Antibody variants against the NusA N-terminal domain

The target is a bacterial transcription factor NusA N-terminal domain-containing protein.

Target sequence: MNIDMAALHAIEADKGITVDVVVETIKSALLTAYRHTEGHEPDARIDIDRKTGVVKVIARQTDADGNLLHEWDDTPEGFGRIAATTARQVILQRLRDAENEKTYGEFAAHEATSSPE

Starting antibody Fv, numbered sequentially along each chain: VH: DVQLQESGPSLVKPSQTLSLTCSVTGDSSSIPLLSWIRKFPGNRLEYMGYVNRRGSTGYNPSLKSRISITRDTSKNQYYLDLNSVTTEDTATYYCANPLSNYWGQGTLVTVSA VL: DIVLTQSPATLSVTPGNSVSLSCRASQSVGTYFHWYQQKSHESPRLLIKAASVLASGIPSRFSGSGSGTDFTLSINSVETEDFGMYFCQQSKSEPFTFGGGTKLEIK

Predicted starting complex, target first:
């Protein structure tokens, strides 16, 4: 299962939600999920293909000075389902937040014009 | 403070399976990938494949139909199986994490009728 | 597979002189590139990691340079213990291939 990048871009165009911010939020959540798996590496990153929505976990081997020596695919089995579910939850939360801010802004503007009595 | 040691038969007949064990002593948590590498007569090195901490593998495509790398975390051991060997598989076999400079001493396996 | 081509195949040198060994990759490997030494009847050992970073315990007469496709291992003032095989390796793309080796021998 892949992240639905087409839906995400459609939401950006329609609702003004920034795709880059959503993608980074998804990556942060997925890295947290990865770190709870047995055998996780302490040094890893999430790679999301922006065209296909394919998610990979890239583990890294570094030396004591932080030099990057080696990377390999350490994507846990079944992680695509976790990625798709996580992305959906992040998107839905962002949509809820956008609707709430719009509603609050409309009430605030209405409240200011309807004035003191 | 990690030490690696290969063990297994030194002679294998053609068409049989070559099976080797890599025993790890010391802090095995410092080995994210355990690799198998072999050196042919004539001093050519071949990267055969690896197994990671969760047991997932990456194999050299030239060996993919014949190779299996596994591990036993309770014994702190790693295994190489190479099926259907020929005389061309005669080599010294190493288990290693080369980029941390961990190498076993190497074990010569001769494939001969 | 990324092919690593080492040259020369054999290099004869008088101790005290300096040498350079070459390795060329068929595709860019960035700095995911490493050098190893193997003496007779020993396991390989890491000399240079990440193209130019000296591995722990390796004398400063060894140095590495290059990025992308062209890499050089330099040995300043070769000592008698330096004779043996030298291999390059890339770690960018599976399989993580080695070069064919350069034999450093006494002239």
């Amino acid at each position: 299962m892949n992240i639905d990048m087409a839906a995400l871009h459609a939401i950006e165009a329609d609702k003004g939600i920034t795709v880059d911010v959503v993608v980074e939020t998804i990556k942060s959540a997925l890295l947290t999920a990865y770190r709870h798996t047995e055998g996780h590496e302490p040094d890893a990153r999430i790679d999301i293909d922006r065209k296909t929505g394919v998610v990979k976990v890239i583990a890294r081997q570094t030396d004591a000075d932080g030099n990057l020596l080696h990377e390999w695919d350490d994507t846990p089995e079944g992680f695509g389902r976790i990625a798709a579910t996580t992305a959906r939850q992040v998107i839905l939360q962002r949509l809820r937040d956008a609707e709430n801010e719009k509603t609050y802004g409309e009430f605030a503007a209405h409240e200011a014009t309807s004035s003191p009595e | 403070d990690v030490q690696l040691q290969e063990s297994g038969p030194s002679l294998v007949k053609p068409s049989q399976t070559l099976s080797l064990t890599c025993s790890v002593t010391g802090d095995s948590s410092s080995i994210p990938l355990l690799s198998w590498i072999r050196k042919f007569p004539g001093n050519r090195l071949e990267y055969m494949g690896y197994v990671n901490r969760r047991g997932s593998t990456g194999y050299n495509p030239s060996l993919k139909s014949r190779i299996s790398i596994t591990r036993d975390t309770s014994k702190n051991q790693y295994y190489l199986d190479l099926n259907s060997v020929t005389t061309e598989d005669t080599a010294t076999y190493y288990c290693a994490n080369p980029l941390s400079n961990y190498w076993g001493q190497g074990t010569l396996v001769t494939v001969s009728a | 597979d990324i092919v690593l081509t080492q040259s020369p195949a054999t290099l004869s040198v008088t101790p005290g002189n300096s040498v350079s060994l070459s390795c060329r990759a068929s595709q860019s490997v960035g700095t995911y590139f490493h050098w190893y030494q193997q003496k007779s009847h020993e396991s390989p050992r890491l000399l240079i990691k990440a193209a130019s970073v000296l591995a722990s315990g390796i004398p400063s007469r060894f140095s590495g340079s290059g990025s992308g496709t062209d890499f050089t291992l330099s040995i300043n003032s070769v000592e008698t213990e330096d004779f043996g095989m030298y291999f390059c390796q890339q770690s960018k793309s599976e399989p993580f291939t080695f070069g064919g080796g350069t034999k450093l021998e006494i002239k």

Every structure and binding effect described here is computed rather than measured.

Round 1. How does heavy-chain N52T/light-chain Y32F alter the way the binder recognises the target?

Prediction: Recognition improves, and this becomes the parent sequence. In CDR-H2, N52 hydrogen-bonds to target D74, whereas threonine only grazes target W72 and D74. Nearby heavy-chain R54 gains a hydrogen bond to the D74 backbone, which may outweigh the loss. In CDR-L1, phenylalanine keeps tyrosine's contacts with target L68, L69 and H70 but drops E71. This round cannot separate the two swaps.

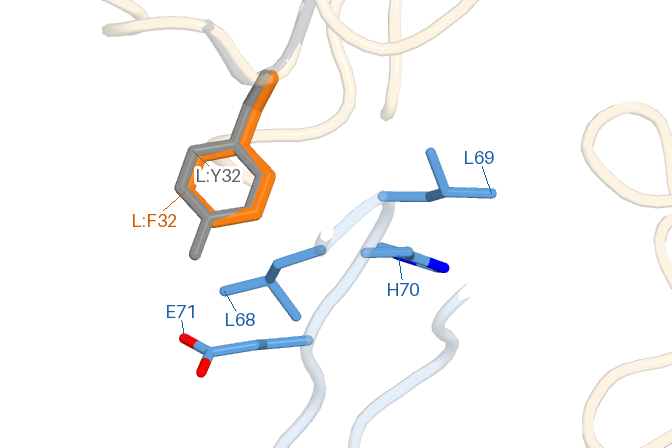
Light-chain Y32F beside target L68, L69, H70 and E71, with the old side chain gray, the new one orange and target residues blue. Each close-up shows one of several predicted models, with close polar atoms joined by dashes; only those that persist from model to model count as bonds in the text.

Round 2. How would you characterise the impact of heavy-chain T52N/light-chain K92G on the bound state?

Prediction: The bound state is destabilised, so the parent sequence stays. Asparagine recovers its hydrogen bond to target D74, but heavy-chain R54 loses its bond to that residue's backbone. Light-chain position 92, in CDR-L3, has no lasting target contact either way, although glycine could loosen the loop.

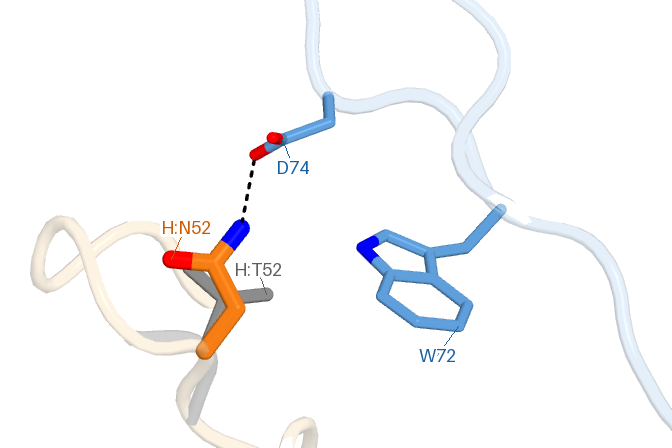
Heavy-chain T52N with target W72 and D74.

Round 3. Could you say whether heavy-chain P32N/R53W is a favourable change for binding the target?

Prediction: No, unfavourable, and the pair is dropped. In CDR-H1, asparagine rests against target W72 as proline does. In CDR-H2, tryptophan keeps arginine's contact with target G39 but cannot replace its salt bridge to target E41. Losing that charge pair is the likelier cause.

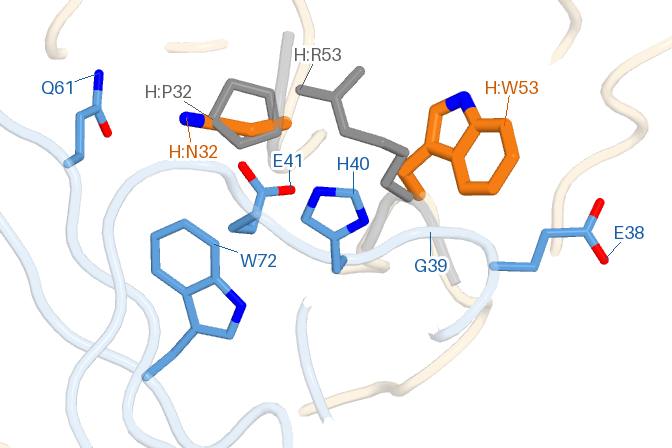
Heavy-chain R53W and P32N with target E38, G39, H40, E41, Q61 and W72.

Round 4. Is heavy-chain R53M/L99I a gain-of-affinity change?

Prediction: No, it reduces affinity and is discarded. Uncharged methionine gives up the salt bridge and only brushes target G39 and E41. In CDR-H3, isoleucine meets target L69 and H70 as leucine does, but heavy-chain N97 loses its hydrogen bond to target Q61. Either loss could matter, though both pairs that remove R53 fare worse.

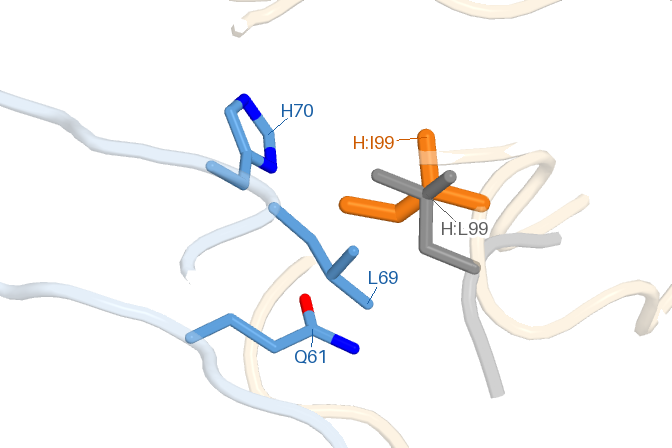
Heavy-chain L99I with target Q61, L69 and H70.

Round 5. Does heavy-chain S56G/G58N make this a better or a worse binder?

Prediction: A better binder, and the new parent sequence. Neither CDR-H2 position holds a steady target contact before or after. Elsewhere, heavy-chain Y50, T52 and L99 settle against target H70, W72 and Q61 respectively. Heavy-chain R54 leaves target G39, while heavy-chain L99 and light-chain S91 stop packing against target H70. Moving the flexible glycine may reshape the loop, but that is an inference.

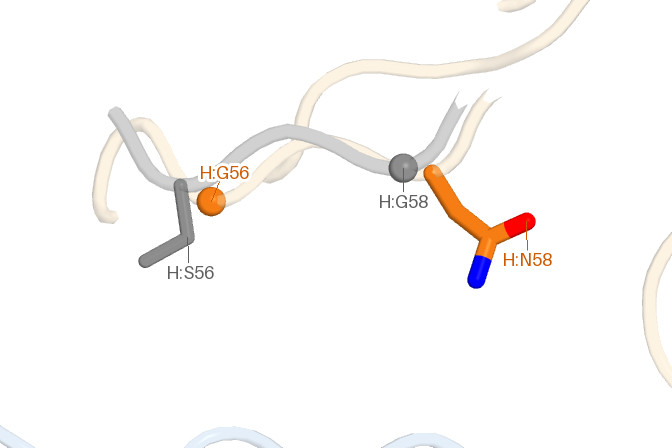
Heavy-chain S56G and G58N, with no target residue near enough to draw.

Round 6. Claim: the light-chain S93K variant is a better binder than the parent sequence. Agree or disagree?

Prediction: Disagree; it is about equal, so serine stays. Neither residue engages the target from this CDR-L3 position, and the added positive charge finds no steady acidic partner there.

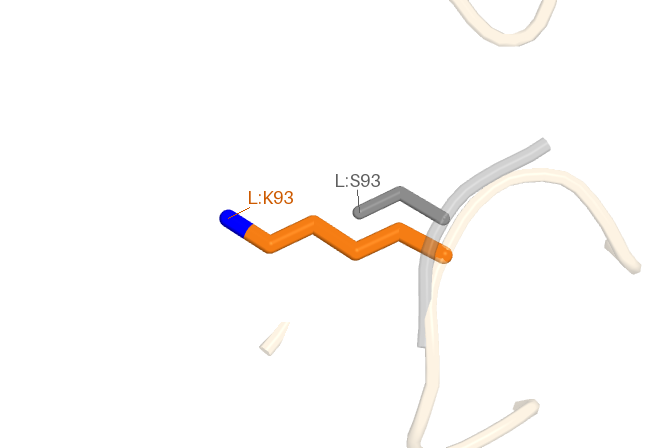
Light-chain S93K, with no target residue within drawing range.

Round 7. How does heavy-chain P32S alter the way the binder recognises the target?

Prediction: Recognition is essentially unchanged, and proline is retained. Proline touches target Q61 and W72; serine keeps only W72, while heavy-chain R54 regains target G39. The proline ring appears dispensable, which fits R53W being the costly swap in round 3, although serine is not asparagine.

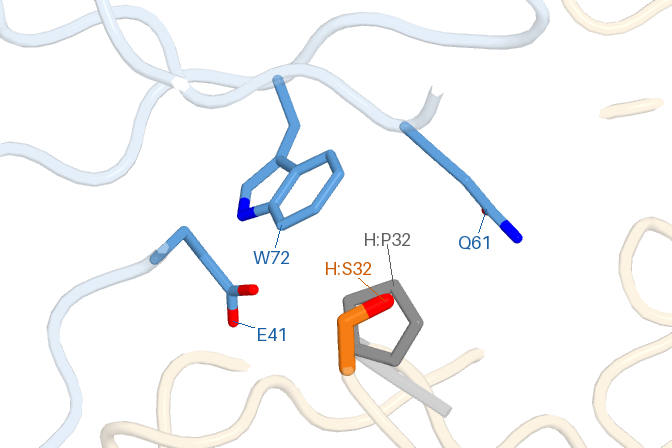
Heavy-chain P32S with target E41, Q61 and W72.

Round 8. How would you characterise the impact of heavy-chain T52P/light-chain A50D on the bound state?

Prediction: The bound state is strongly destabilised, and neither swap is kept. Proline still contacts target W72 but may strain CDR-H2. In CDR-L2, alanine skims target N67 and L69, whereas aspartate presses a charge against the hydrophobic L69. Despite new heavy-chain packing on target H70 and W72, light-chain H34 loses target L69, light-chain E94 its hydrogen bond to H70, and heavy-chain L99 target Q61. Either swap could be responsible.

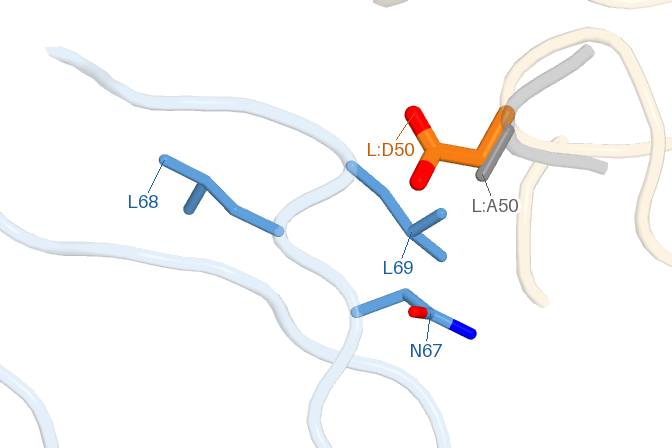
Light-chain A50D with target N67, L68 and L69.

Round 9. Could you say whether heavy-chain N97Q is a favourable change for binding the target?

Prediction: Neutral, neither favourable nor harmful, so asparagine remains. The longer amide preserves the hydrogen bond from CDR-H3 to target Q61. Heavy-chain P32 and L99 lose their packing against Q61 at little apparent cost.

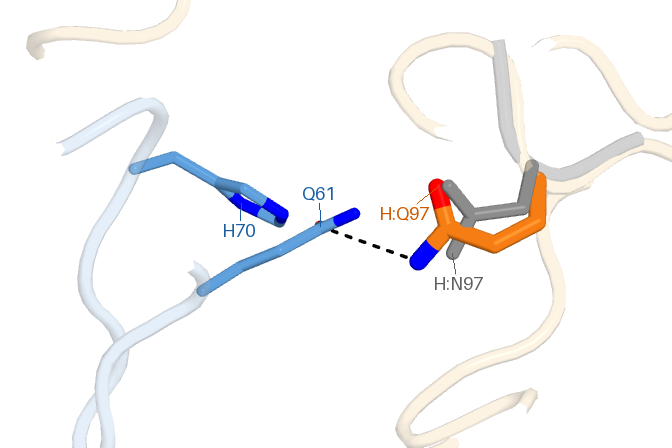
Heavy-chain N97Q with target Q61 and H70.

Round 10. Is heavy-chain T52N a gain-of-affinity substitution?

Prediction: No, it reduces affinity sharply, and threonine stays. Asparagine trades packing on target W72 for a hydrogen bond to target D74. Heavy-chain R54 again loses the D74 backbone, and heavy-chain Y50 and P32 lose target H70 and Q61 respectively. Added contacts along target L69 to E71 do not compensate. This lone swap shows that position 52 matters, perhaps because compact, branched threonine lets its neighbours sit well.

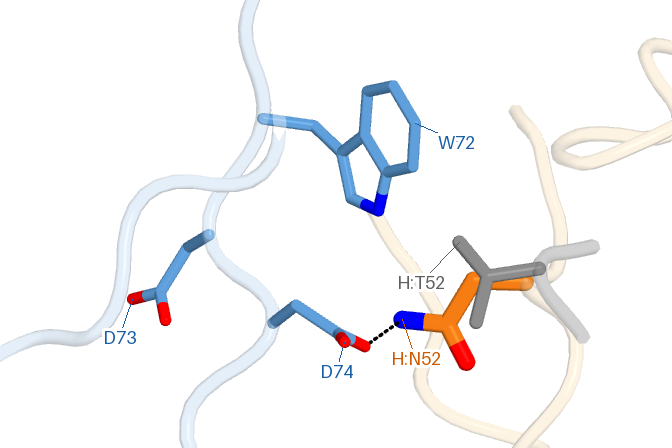
Heavy-chain T52N with target W72, D73 and D74.

Round 11. Does heavy-chain L33A/light-chain S91N make this a better or a worse binder?

Prediction: Neither; it stays comparable and is not adopted. Alanine removes leucine's CDR-H1 contact with target W72. In CDR-L3, asparagine preserves serine's hydrogen bond to the target L69 backbone. The same contacts with target Q61, L69 and H70 disappear as in round 8, so those losses alone probably do not explain that round's drop.

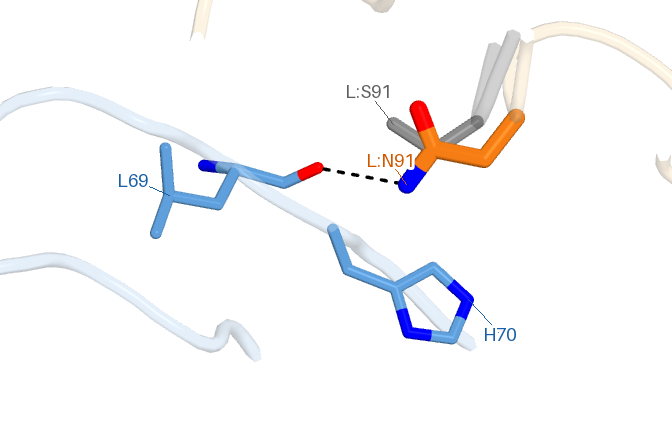
Light-chain S91N with target L69 and H70.

Round 12. Claim: the heavy-chain Y50A/light-chain S91G variant is a better binder than the parent sequence. Agree or disagree?

Prediction: Disagree; it binds worse and is set aside. Alanine removes the CDR-H2 ring that lies against target H70. Glycine loses serine's hydrogen bond to the target L69 backbone and makes only glancing contact. Heavy-chain T52 also leaves target W72. Both swaps weaken the hold on one target strand, so the cost may be shared.

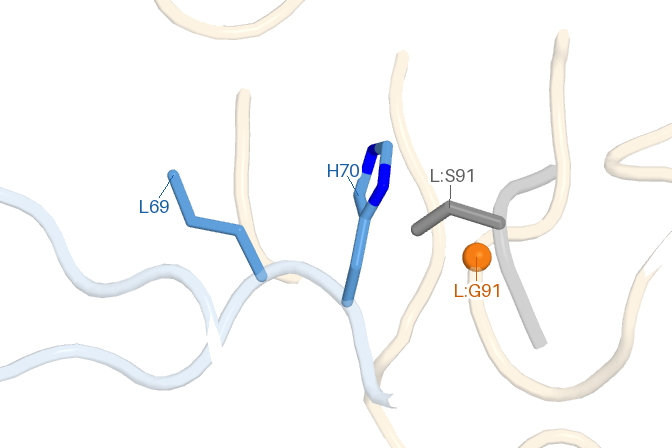
Light-chain S91G with target L69 and H70.

Round 13. How does light-chain P95I alter the way the binder recognises the target?

Prediction: Recognition improves, and the swap enters the parent sequence. Neither residue makes steady target contact from CDR-L3. However, target H70 gains hydrogen bonds from heavy-chain Y50 and the backbone of light-chain S91, while light-chain E94 exchanges its bond to H70 for packing against target W72. Releasing proline's backbone constraint plausibly lets the loop fit this strand more closely.

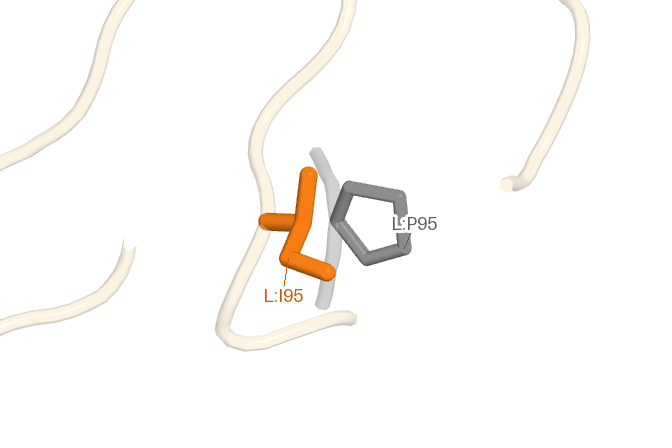
Light-chain P95I, with no target residue close enough to show.

Round 14. How would you characterise the impact of heavy-chain N97L/light-chain S91Y on the bound state?

Prediction: The bound state is greatly destabilised, so the parent sequence stands. Leucine cannot hydrogen-bond to target Q61, and heavy-chain S100 loses its bond there too. Bulky tyrosine leans on target L69 but forfeits serine's bonds to the L69 backbone and H70. New links from the heavy-chain P98 backbone to Q61 and from light-chain K49 to target D65 fall short. Both sites seem to suit modest polar side chains.

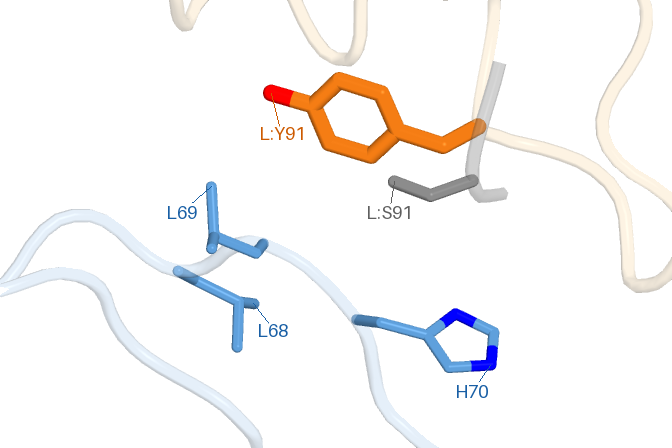
Light-chain S91Y with target L68, L69 and H70.

Round 15. Could you say whether heavy-chain T52R/light-chain A50N is a favourable change for binding the target?

Prediction: No, highly unfavourable, and both are dropped. Arginine still meets target W72, and asparagine replaces alanine's faint contact with target L69 by a hydrogen bond to the target L68 backbone. Yet heavy-chain Y50 loses target H70, and heavy-chain R54 loses the target D74 backbone. The resemblance to round 10 points to position 52, without clearing A50N.

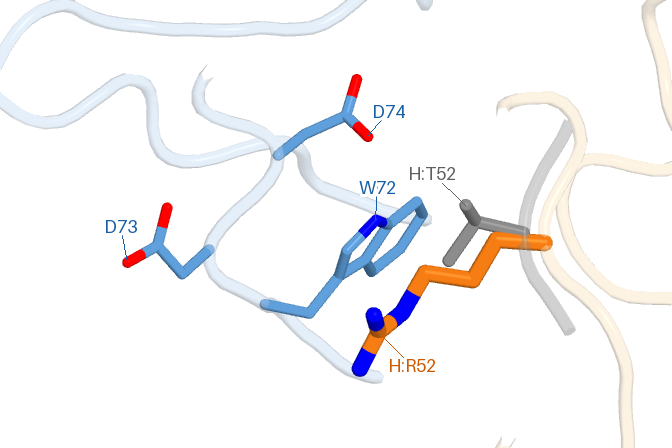
Heavy-chain T52R with target W72, D73 and D74.

Round 16. Is light-chain F32Y a gain-of-affinity substitution?

Prediction: No, affinity is about the same, and phenylalanine stays. Both rings cover target L68, L69 and H70, so the hydroxyl seems unimportant. Together with round 10, this suggests that heavy-chain N52T supplies the gain in round 1.

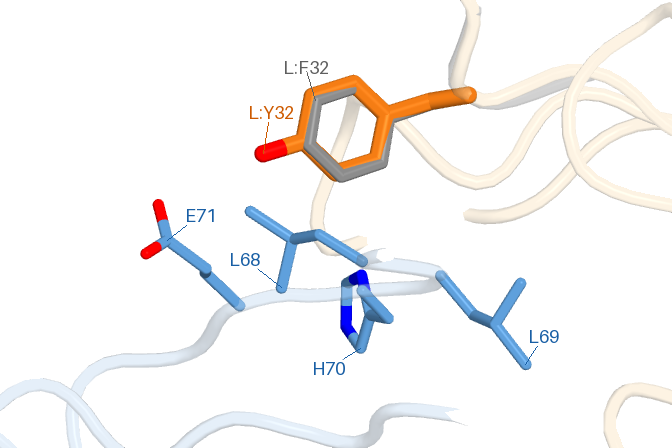
Light-chain F32Y with target L68, L69, H70 and E71.

Round 17. Does heavy-chain Y50F/L99R make this a better or a worse binder?

Prediction: A much worse binder, and it is not carried forward. Phenylalanine loses both tyrosine's hydrogen bond and its packing with target H70. Arginine turns leucine's contact with target Q61 into a hydrogen bond but puts a charge beside hydrophobic target L69. Light-chain E94 also loses target W72 and the D73 backbone. The missing hydroxyl and the added charge are both plausible causes.

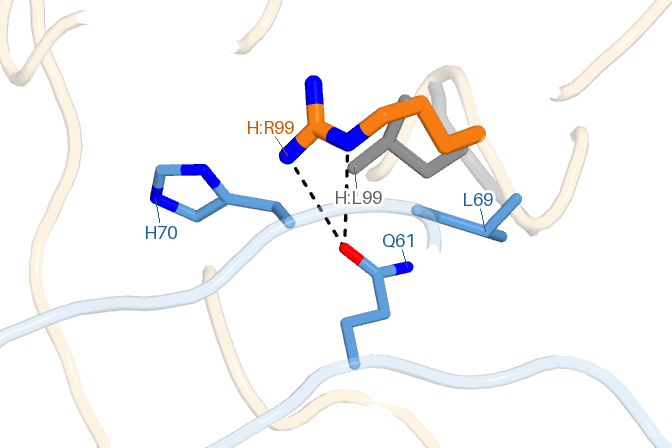
Heavy-chain L99R with target Q61, L69 and H70.

The best design overall comes from round 13 and carries heavy-chain N52T/S56G/G58N and light-chain Y32F/P95I. It is predicted to bind far better than the starting antibody, with a confidently modelled interface.

Final sequence: VH: DVQLQESGPSLVKPSQTLSLTCSVTGDSSSIPLLSWIRKFPGNRLEYMGYVTRRGGTNYNPSLKSRISITRDTSKNQYYLDLNSVTTEDTATYYCANPLSNYWGQGTLVTVSA VL: DIVLTQSPATLSVTPGNSVSLSCRASQSVGTFFHWYQQKSHESPRLLIKAASVLASGIPSRFSGSGSGTDFTLSINSVETEDFGMYFCQQSKSEIFTFGGGTKLEIK

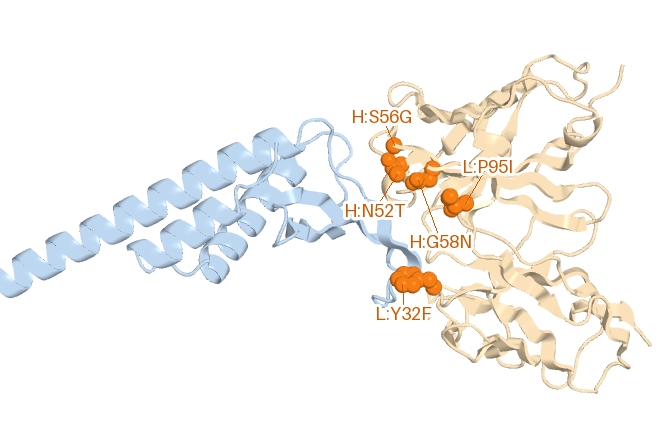
The whole final complex, with the target pale blue, the binder pale orange and side chains that differ from the start as orange spheres.

The predictions favour a binder that grips the target stretch from L68 to D74. They favour an aromatic ring at light-chain 32 over target L68 to H70, leucine at heavy-chain 99 beside target L69, and tyrosine at heavy-chain 50 against target H70. Light-chain 91 suits a small polar residue that bonds to the L69 backbone, and heavy-chain 97 an amide facing target Q61. Beside target W72, threonine is the preferred residue among those tried at heavy-chain 52.

Around this core, the modelled salt bridges join heavy-chain R53 to target E41, heavy-chain R54 to target D74, and light-chain K49 to target D63. Residues that stay off the target also count: G56 with N58 in the heavy chain and I95 in the light chain probably help by shaping their loops.

The clearest thing to avoid is asparagine at heavy-chain 52, despite its direct hydrogen bond. On evidence from paired swaps only, the predictions also discourage proline or arginine there, removing the charge of heavy-chain R53 or the hydroxyl of heavy-chain Y50, leucine at heavy-chain 97, glycine or tyrosine at light-chain 91, enlarging light-chain A50, and placing new charges against target L69.